Changing a minibinder against a Clostridioides difficile diguanylate cyclase domain-containing protein

Target sequence: SMDWYSDRWEKNNSYKTSQAIHKQYELRQKQESLRLLVDDNKKLENDILKDGLTKLYNRRYLEQQLDLFNGTRDKNMVAILVDIDCFKSYNDNYGHLAGDKVIVKVTDIIRSVFIDITEHIIRYGGEEILILVDSIESMDVEEIYNIELYIKRVFKLLEFEGIEHIYSKIKNYITISAGVSIKRCRSRKDVEMLIEDADKNLYKSKKAGRNQYIII

Starting binder: MKNRVSFRVDNDRDWIILRIDGKEIVFEKNDKNRKFVAEIIEDYIESKEKGISDPDIEKKLAKLIKEYSEKQ

Backbone model:
């Protein structure tokens, strides 16, 4: 009996095994390259969509979220617009570096309260922070109570921080004011009106004496 | 478009203030009153979604608030 057909069979199988190993290695290299590219794209998106001081999302991010409303969404939403009371006088007397630290601290407090509720926390203006909650299935009594509870906690945590502001007309520490609006949103315009109503309520909170919030 | 019903929390005075068409009603800031105010807000939102006019909503809510206040 001859072993020549056995030798051809072994060499052919060895060649196929080598090709399989090489193909598997190429696949791993492509998968790693794809992972790195995805990571790079995510990093670039974060740089464009986030505020440098606070690392909150910026208004460009807000525009992207509004663009997602194309007539097929129907969501109960809450907008909370927060502003730091007497902040110009704070900066004028303590300096802008101290003011920046206050903005960061207020941001950290808001993030700590809302981290499990929404990721839509946006630096809307220089001292204004916008929170959008769009995960609400039904806007009932319990949900409204809970939203108010989260806002109350932000106010309490800031009070406990006790950041000195002897030039405030309100307290001898930093306070905030907030405006809250609630609306069933089906379109981009509905969300814009939601935010506009929150801004109107914020204005009223300030006019009523600051260090307070208005809902609806 | 302005909502004619709102509630405000005044942290300096520890008050919850309901505003109905220029009238303000003050409550102590406690869990019972917070839940009642949440009920008023929910009722207002639902009524607005159903297209009920502002004067009719205000009449309904004023009645509920009066009844609540009398049972305090």
């Amino acid at each position: 009996s001859m072993d020549w057909y056995s030798d051809r069979w072994e060499k052919n199988n060895s060649y196929k095994t080598s090709q399989a190993i090489h193909k598997q290695y190429e696949l791993r290299q492509k998968q790693e390259s794809l992972r790195l590219l995805v990571d790079d794209n995510k990093k670039l998106e974060n740089d464009i969509l986030k505020d440098g001081l606070t690392k909150l999302y910026n208004r460009r991010y807000l525009e992207q979220q509004l663009d997602l409303f194309n007539g097929t969404r129907d969501k109960n939403m809450v907008a909370i617009l927060v502003d730091i009371d007497c902040f110009k006088s704070y900066n004028d007397n303590y300096g802008h570096l101290a003011g920046d630290k206050v903005i960061v601290k207020v941001t950290d407090i808001i993030r700590s309260v809302f981290i499990d509720i929404t990721e839509h926390i946006i630096r809307y203006g220089g001292e204004e922070i916008l929170i959008l909650v769009d995960s609400i299935e039904s806007m009932d009594v319990e949900e409204i109570y809970n939203i108010e509870l989260y806002i109350k906690r932000v106010f309490k945590l800031l009070e406990f921080e006790g950041i000195e502001h002897i030039y405030s007309k309100i307290k001898n520490y930093i306070t905030i004011s907030a405006g809250v609006s609630i609306k069933r949103c089906r379109s981009r315009k509905d969300v814009e009106m939601l935010i506009e109503d929150a801004d109107k309520n914020l204005y009223k909170s300030k006019k009523a004496g600051r260090n307070q919030y208005i809902i609806i | 478009m302005k909502n004619r019903v709102s509630f405000r929390v005044d942290n300096d005075r520890d008050w919850i203030i309901l505003r109905i068409d220029g009238k303000e009603i003050v409550f102590e800031k406690n869990d019972k009153n917070r839940k009642f105010v949440a009920e008023i807000i929910e009722d207002y939102i639902e009524s607005k979604e159903k297209g009920i006019s502002d004067p009719d909503i205000e009449k309904k809510l004023a009645k509920l608030i009066k009844e609540y206040s009398e049972k305090q």

Every structure and outcome here is a computed prediction, untested by experiment.

1. Is the variant with D31S and I41L predicted to bind better than the starting design, worse, or the same? Worse. In the binder's helix, Asp31 only grazes the target's Tyr145, while Ile41 rests against the target's Ile144 and Ile216. The variant cannot be placed reliably, so neither change can be singled out, and the start remains the current lead.

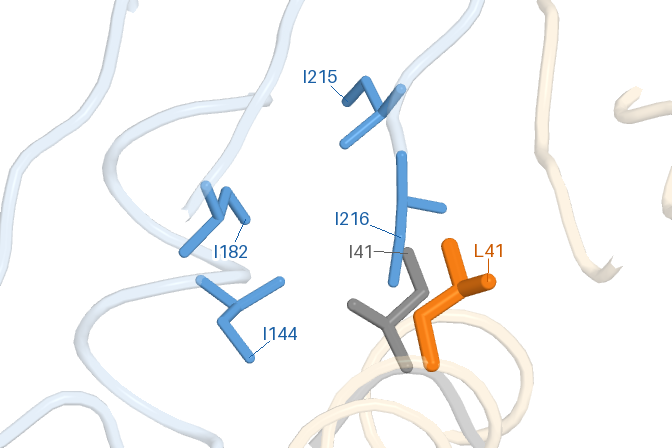
I41L overlaid on the lead's pose near Ile144, Ile182, Ile215 and Ile216, with the old side chain gray, the new orange and target residues blue. These views use one predicted model apiece and draw its polar contacts as dashes; the text follows the consensus of the predictions, so the two can differ.

2. How would predicted binding shift with F7A, N11F, R34L and K35R? It would likely weaken, with no dependable pose. Alanine removes the binder's Phe7 ring from the target's Glu148 and Ile215. Leucine cannot reproduce Arg34's salt bridge to the target's Glu148 or its hydrogen bond to Tyr145. Either loss could matter, but four changes move together.

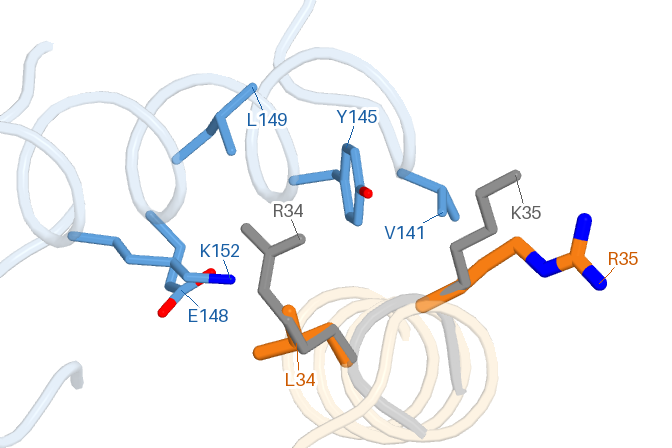
R34L and K35R overlaid near the target's Tyr145, Glu148 and Leu149.

3. What is the expected outcome of R8T, N11D, K35E and Y44F? Probably diminished binding, and the placement is uncertain. In the binder's strand, Arg8 lies along the target's Ala208, Gln212 and Ile214, hydrogen-bonding to Gln212. Threonine may be too short for that job, although the other changes could also be responsible.

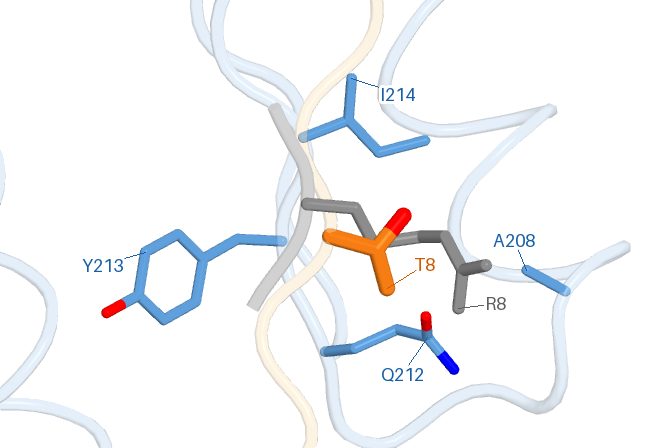
R8T overlaid near the target's Ala208, Gln212 and Ile214.

4. Does the K35G variant lose predicted affinity? Yes, and no clear pose emerges. The binder's Lys35 leans on the target's Tyr145. Glycine removes that side chain and tends to destabilize helices, and either effect could explain the loss.

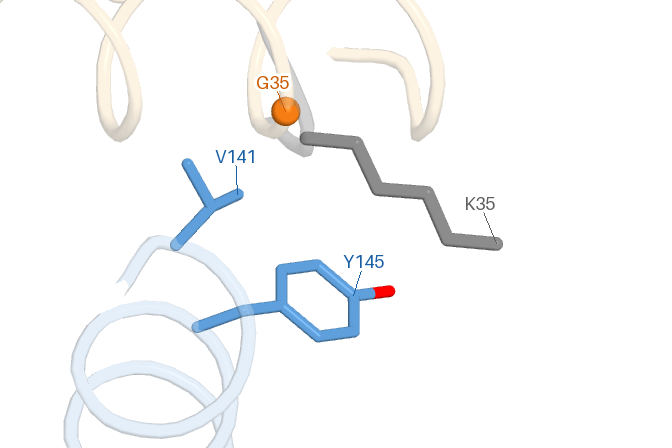
K35G beside the target's Val141 and Tyr145.

5. Does D12H compromise modelled binding relative to the current lead? Yes, it does. From a binder loop, Asp12 forms a salt bridge with the target's Lys171 and a hydrogen bond with Asn211. The variant has no reliable placement, perhaps because histidine gives up the negative charge with nothing to compensate.

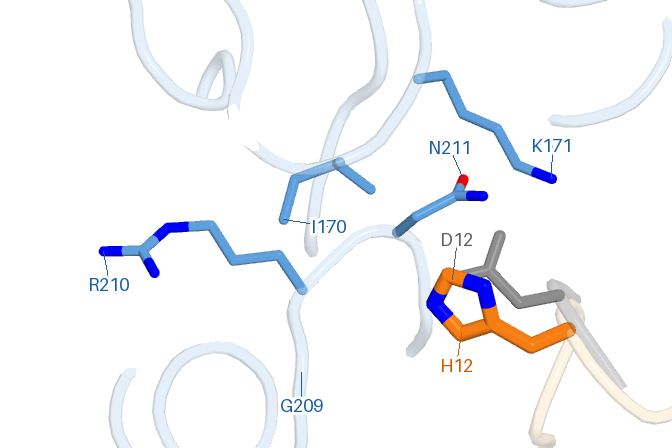
D12H beside the target's Lys171 and Asn211.

6. In the model, does Y44A tighten or loosen the complex? It loosens it, leaving the pose in doubt. The ring of the binder's Tyr44 covers the target's Ile216, and alanine is probably too small to replace that packing.

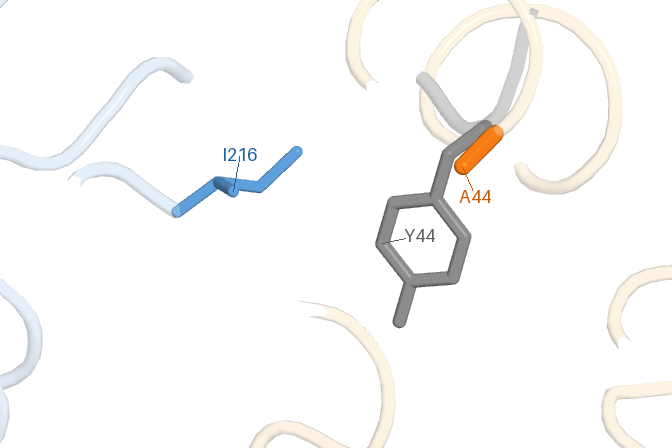
Y44A overlaid near the target's Ile216.

7. With F7M, N11W, D31L and R34E, is predicted binding better, worse or the same? Worse, with no trustworthy pose. Glutamate at binder position 34 would face the target's Glu148, turning a salt bridge into likely repulsion. That is a plausible cause, though it is not isolated.

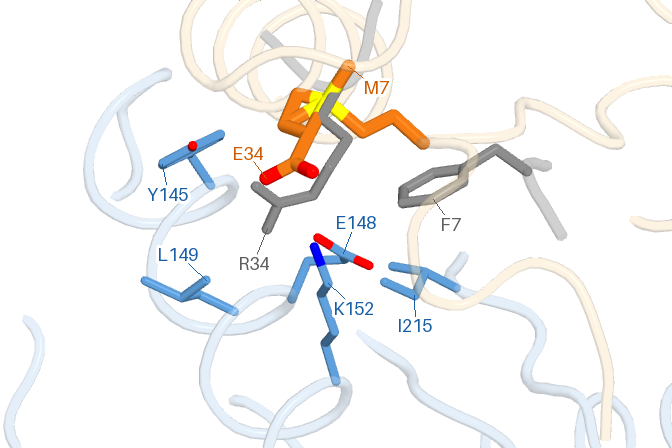
R34E and F7M overlaid near the target's Tyr145, Glu148 and Ile215.

8. How would modelled binding shift with K2S and E42L? It would strengthen greatly, making this variant the current lead. Binder position 2 only brushes the target's Lys200, before and after. In the helix, Glu42 sits against the target's Asp140, Val141 and Ile144, whereas Leu42 meets Met139, Asp140 and Ile144. Leucine plausibly suits this largely nonpolar patch and removes an acid from beside Asp140, though it is not tried alone. The binder's Asn11 also gains packing against the target's Phe155 and Asn211.

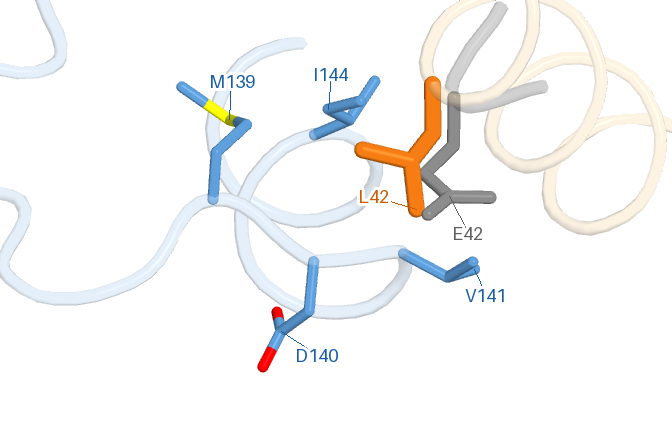
E42L among the target's Met139, Asp140, Val141 and Ile144.

9. What is the expected outcome of D31N with K35R? Probably diminished binding. Binder position 31 hydrogen-bonds to the target's Tyr145 as either residue, and Arg35 keeps its packing on that ring while adding a salt bridge to the target's Glu142. The binder's Arg34 loses a hydrogen bond to the Tyr145 backbone, but the contacts do not clearly explain the decline.

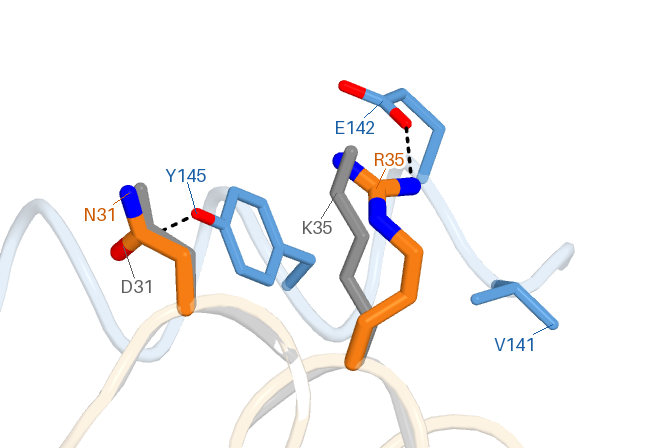
K35R and D31N beside the target's Val141, Glu142 and Tyr145.

10. Does K35R alone cost predicted affinity? No, it gains affinity and joins the current lead. The binder's Arg35 again packs against the target's Tyr145 and pairs with Glu142, probably helped by arginine's longer reach. A backbone hydrogen bond also forms between the binder's Asn11 and the target's Asn211. The comparison points to D31N as the previous variant's liability.

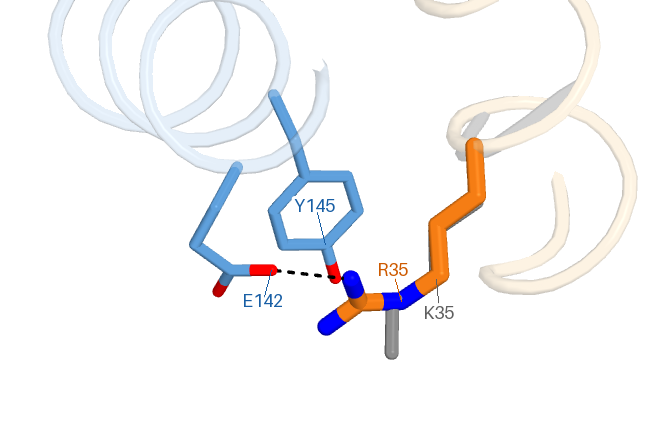
K35R beside the target's Glu142 and Tyr145.

11. Do R34Q, E39R, I41H and E49Q compromise predicted binding? Yes, severely, and the binder has no credible placement. Neutral glutamines cannot keep the salt bridges from binder Arg34 to target Glu148 and from binder Glu49 to target Arg186. His41 would also put a polar ring against the target's Ile144 and Ile216. Their separate costs are unknown.

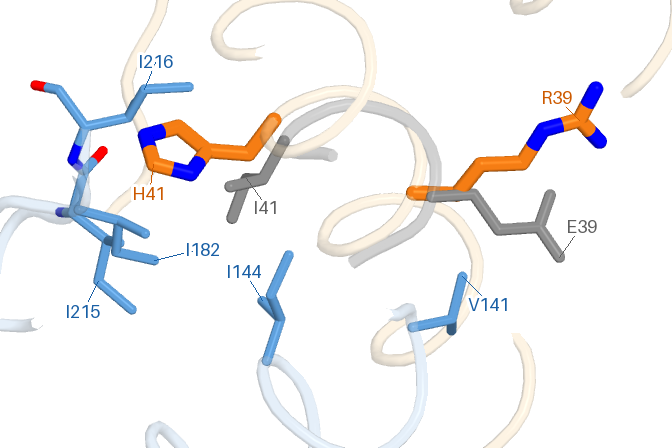
I41H and E39R overlaid near the target's Val141, Ile144 and Ile216.

12. Do R8L and V9L tighten or loosen the modelled complex? They loosen it. In the binder's strand, Leu8 still touches the target's Gln212 and Ile214 but lacks arginine's hydrogen bond to Gln212 and contact with Ala208. Leu9 keeps the backbone pairing with the target's Tyr213 and reaches Glu148, which the binder's Phe7 no longer touches. The added contact may simply displace an existing one.

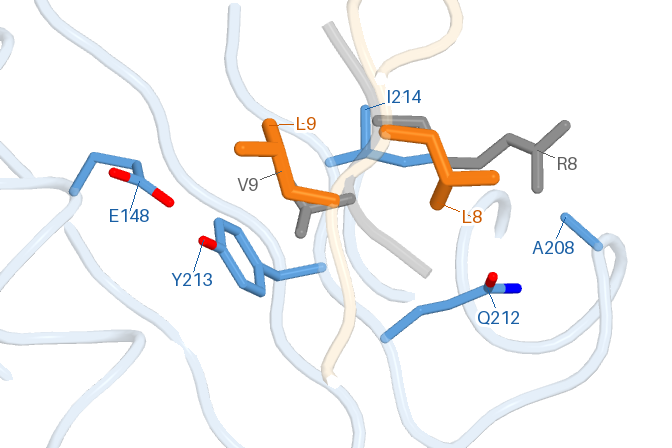
R8L and V9L beside the target's Glu148, Gln212, Tyr213 and Ile214.

13. Is the variant with S6T, N11F, D12T and K29D predicted to be better, worse or the same? Better, so all four changes enter the current lead. The pose shifts and the binder's strand slides by two residues: Val9 now pairs with the backbone of the target's Ile215, and Phe11 with that of Tyr213. Unlike Asn11, which sits by the target's Phe155 and Asn211, Phe11 packs against Glu148, Tyr213 and Ile215, taking over much of Phe7's role as that ring moves to Ile216.

In the binder's loops, Thr12 trades the Lys171 salt bridge for packing on the target's Gln212, and Thr6 has no lasting contact. Asp29 pairs with the target's Lys152, where Lys29 had no steady partner. The credit belongs to the set, especially as N11F also appears in the unsuccessful second variant.

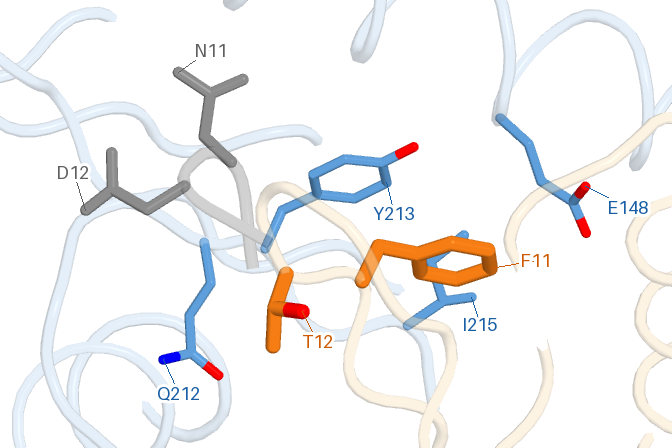
N11F and D12T near the target's Glu148, Gln212, Tyr213 and Ile215, with the old binder overlaid on the new pose.

14. How would predicted binding shift with F11K, R34Q, R35K and Y44K? It would likely weaken sharply, with no convincing pose. The binder loses aromatic rings from the target's Tyr213, Ile215 and Ile216, along with Arg34's salt bridge to Glu148. Position 35 also reverts to the less favored lysine. The damage may well be shared.

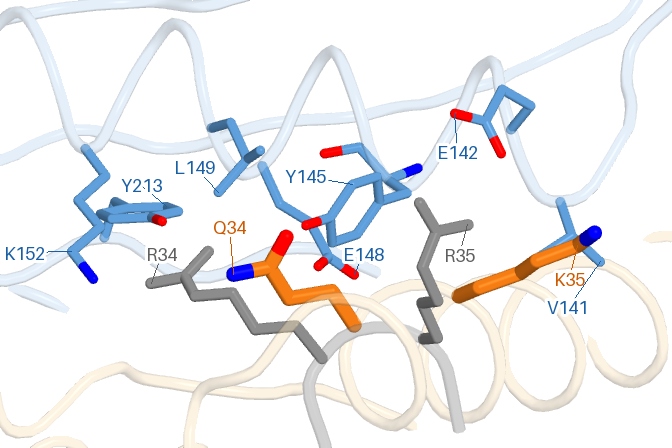
R34Q and R35K overlaid near the target's Glu142, Tyr145 and Glu148.

15. What is the expected outcome of V5R and F7E? Probably much diminished binding, in a different pose. Binder position 5 has no steady target contact either way. Phe7 rests on the target's Ile216, but Glu7 finds no lasting partner, suggesting that a charge is a poor substitute for this nonpolar contact.

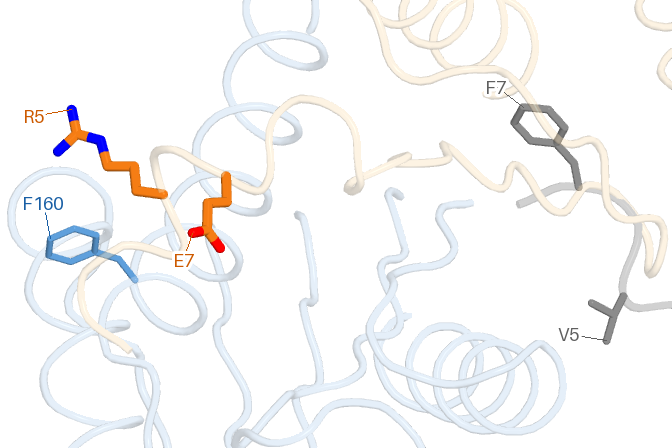
F7E and V5R with the target's Phe160, the old binder overlaid on the new pose.

16. Does the variant with V9M, R13K, D31E and E39D lose predicted affinity? Yes, a great deal, and it cannot be placed with confidence. The binder's Val9 pairs with the target's Ile215, Arg13 bridges to Glu159, Asp31 hydrogen-bonds to Tyr145, and Glu39 touches Val141. Every charge is preserved, so side-chain length and shape may matter, but no single cause is evident.

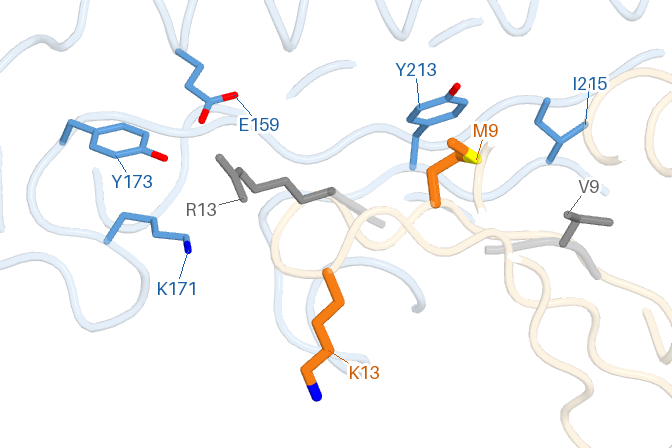
V9M and R13K overlaid near the target's Glu159, Lys171 and Ile215.

17. Do V9I, F11D, T12D and D29Y compromise modelled binding? Yes, heavily. The pose shifts, and the binder's Ile9 pairs with the target's Tyr213, as in the earlier strand alignment. Asp11 forms salt bridges to the target's Lys152 and Lys156 but lies near Glu159, and Asp12 regains Lys171. Tyr29 trades its salt bridge for packing on the target's Glu148 and Lys152 and a hydrogen bond to Glu148. The new charge pairs apparently cannot repay losses that include Phe11's packing and the bridge from binder Arg13 to target Glu159.

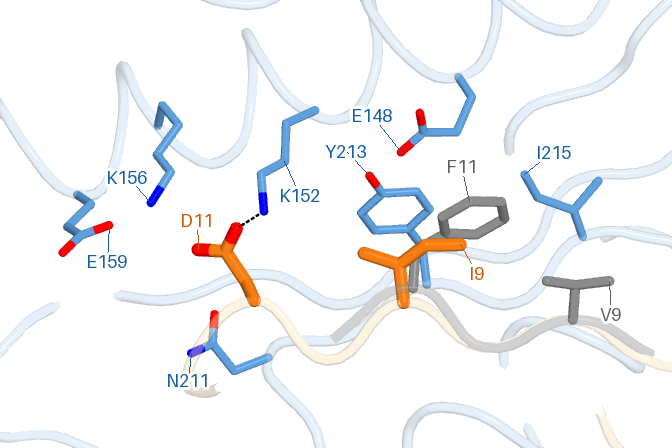
F11D and V9I near the target's Lys152, Lys156, Glu159 and Tyr213, with the old binder overlaid on the new pose.

The best design overall is variant 13, which carries K2S, S6T, N11F, D12T, K29D, K35R and E42L. It has a confidently modelled interface and is predicted to bind far better than the start.

Final binder: MSNRVTFRVDFTRDWIILRIDGKEIVFEDNDKNRRFVAEIILDYIESKEKGISDPDIEKKLAKLIKEYSEKQ

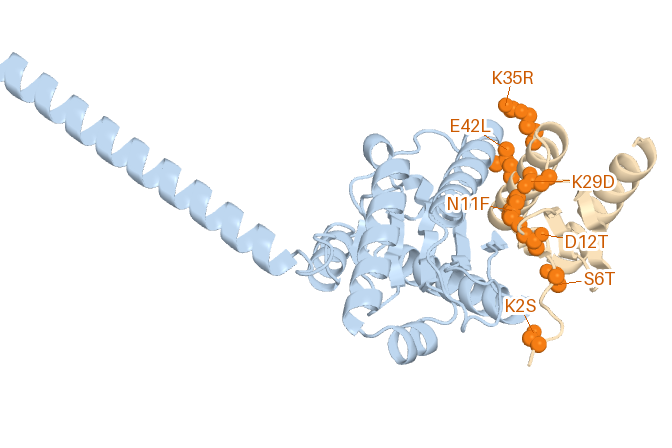
The whole final complex, with the target pale blue, the binder pale orange and side chains that differ from the start as orange spheres.

What does this target want? The predictions favor a binder strand that pairs with the target's Tyr213 and Ile215 through positions 11 and 9, with aromatic side chains at 7 and 11. They favor a helix offering Ile41, Leu42, Tyr44 and Ile45 to the nonpolar surface of the target's Met139, Ile144, Ile182 and Ile216. Around the target's Tyr145, they favor Asp31 for hydrogen bonding and arginines at 34 and 35 facing Glu148 and Glu142. The binder's Asp29 and Arg13 complement the target's Lys152 and Glu159.

The predictions disfavor stripping the side chains from binder positions 35 or 44, neutralizing Asp31 or Arg34, and putting charges in place of the aromatic rings. The evidence is firmest at 31, 35 and 44, where changes are isolated, while most other preferences are inferred from changes made in groups.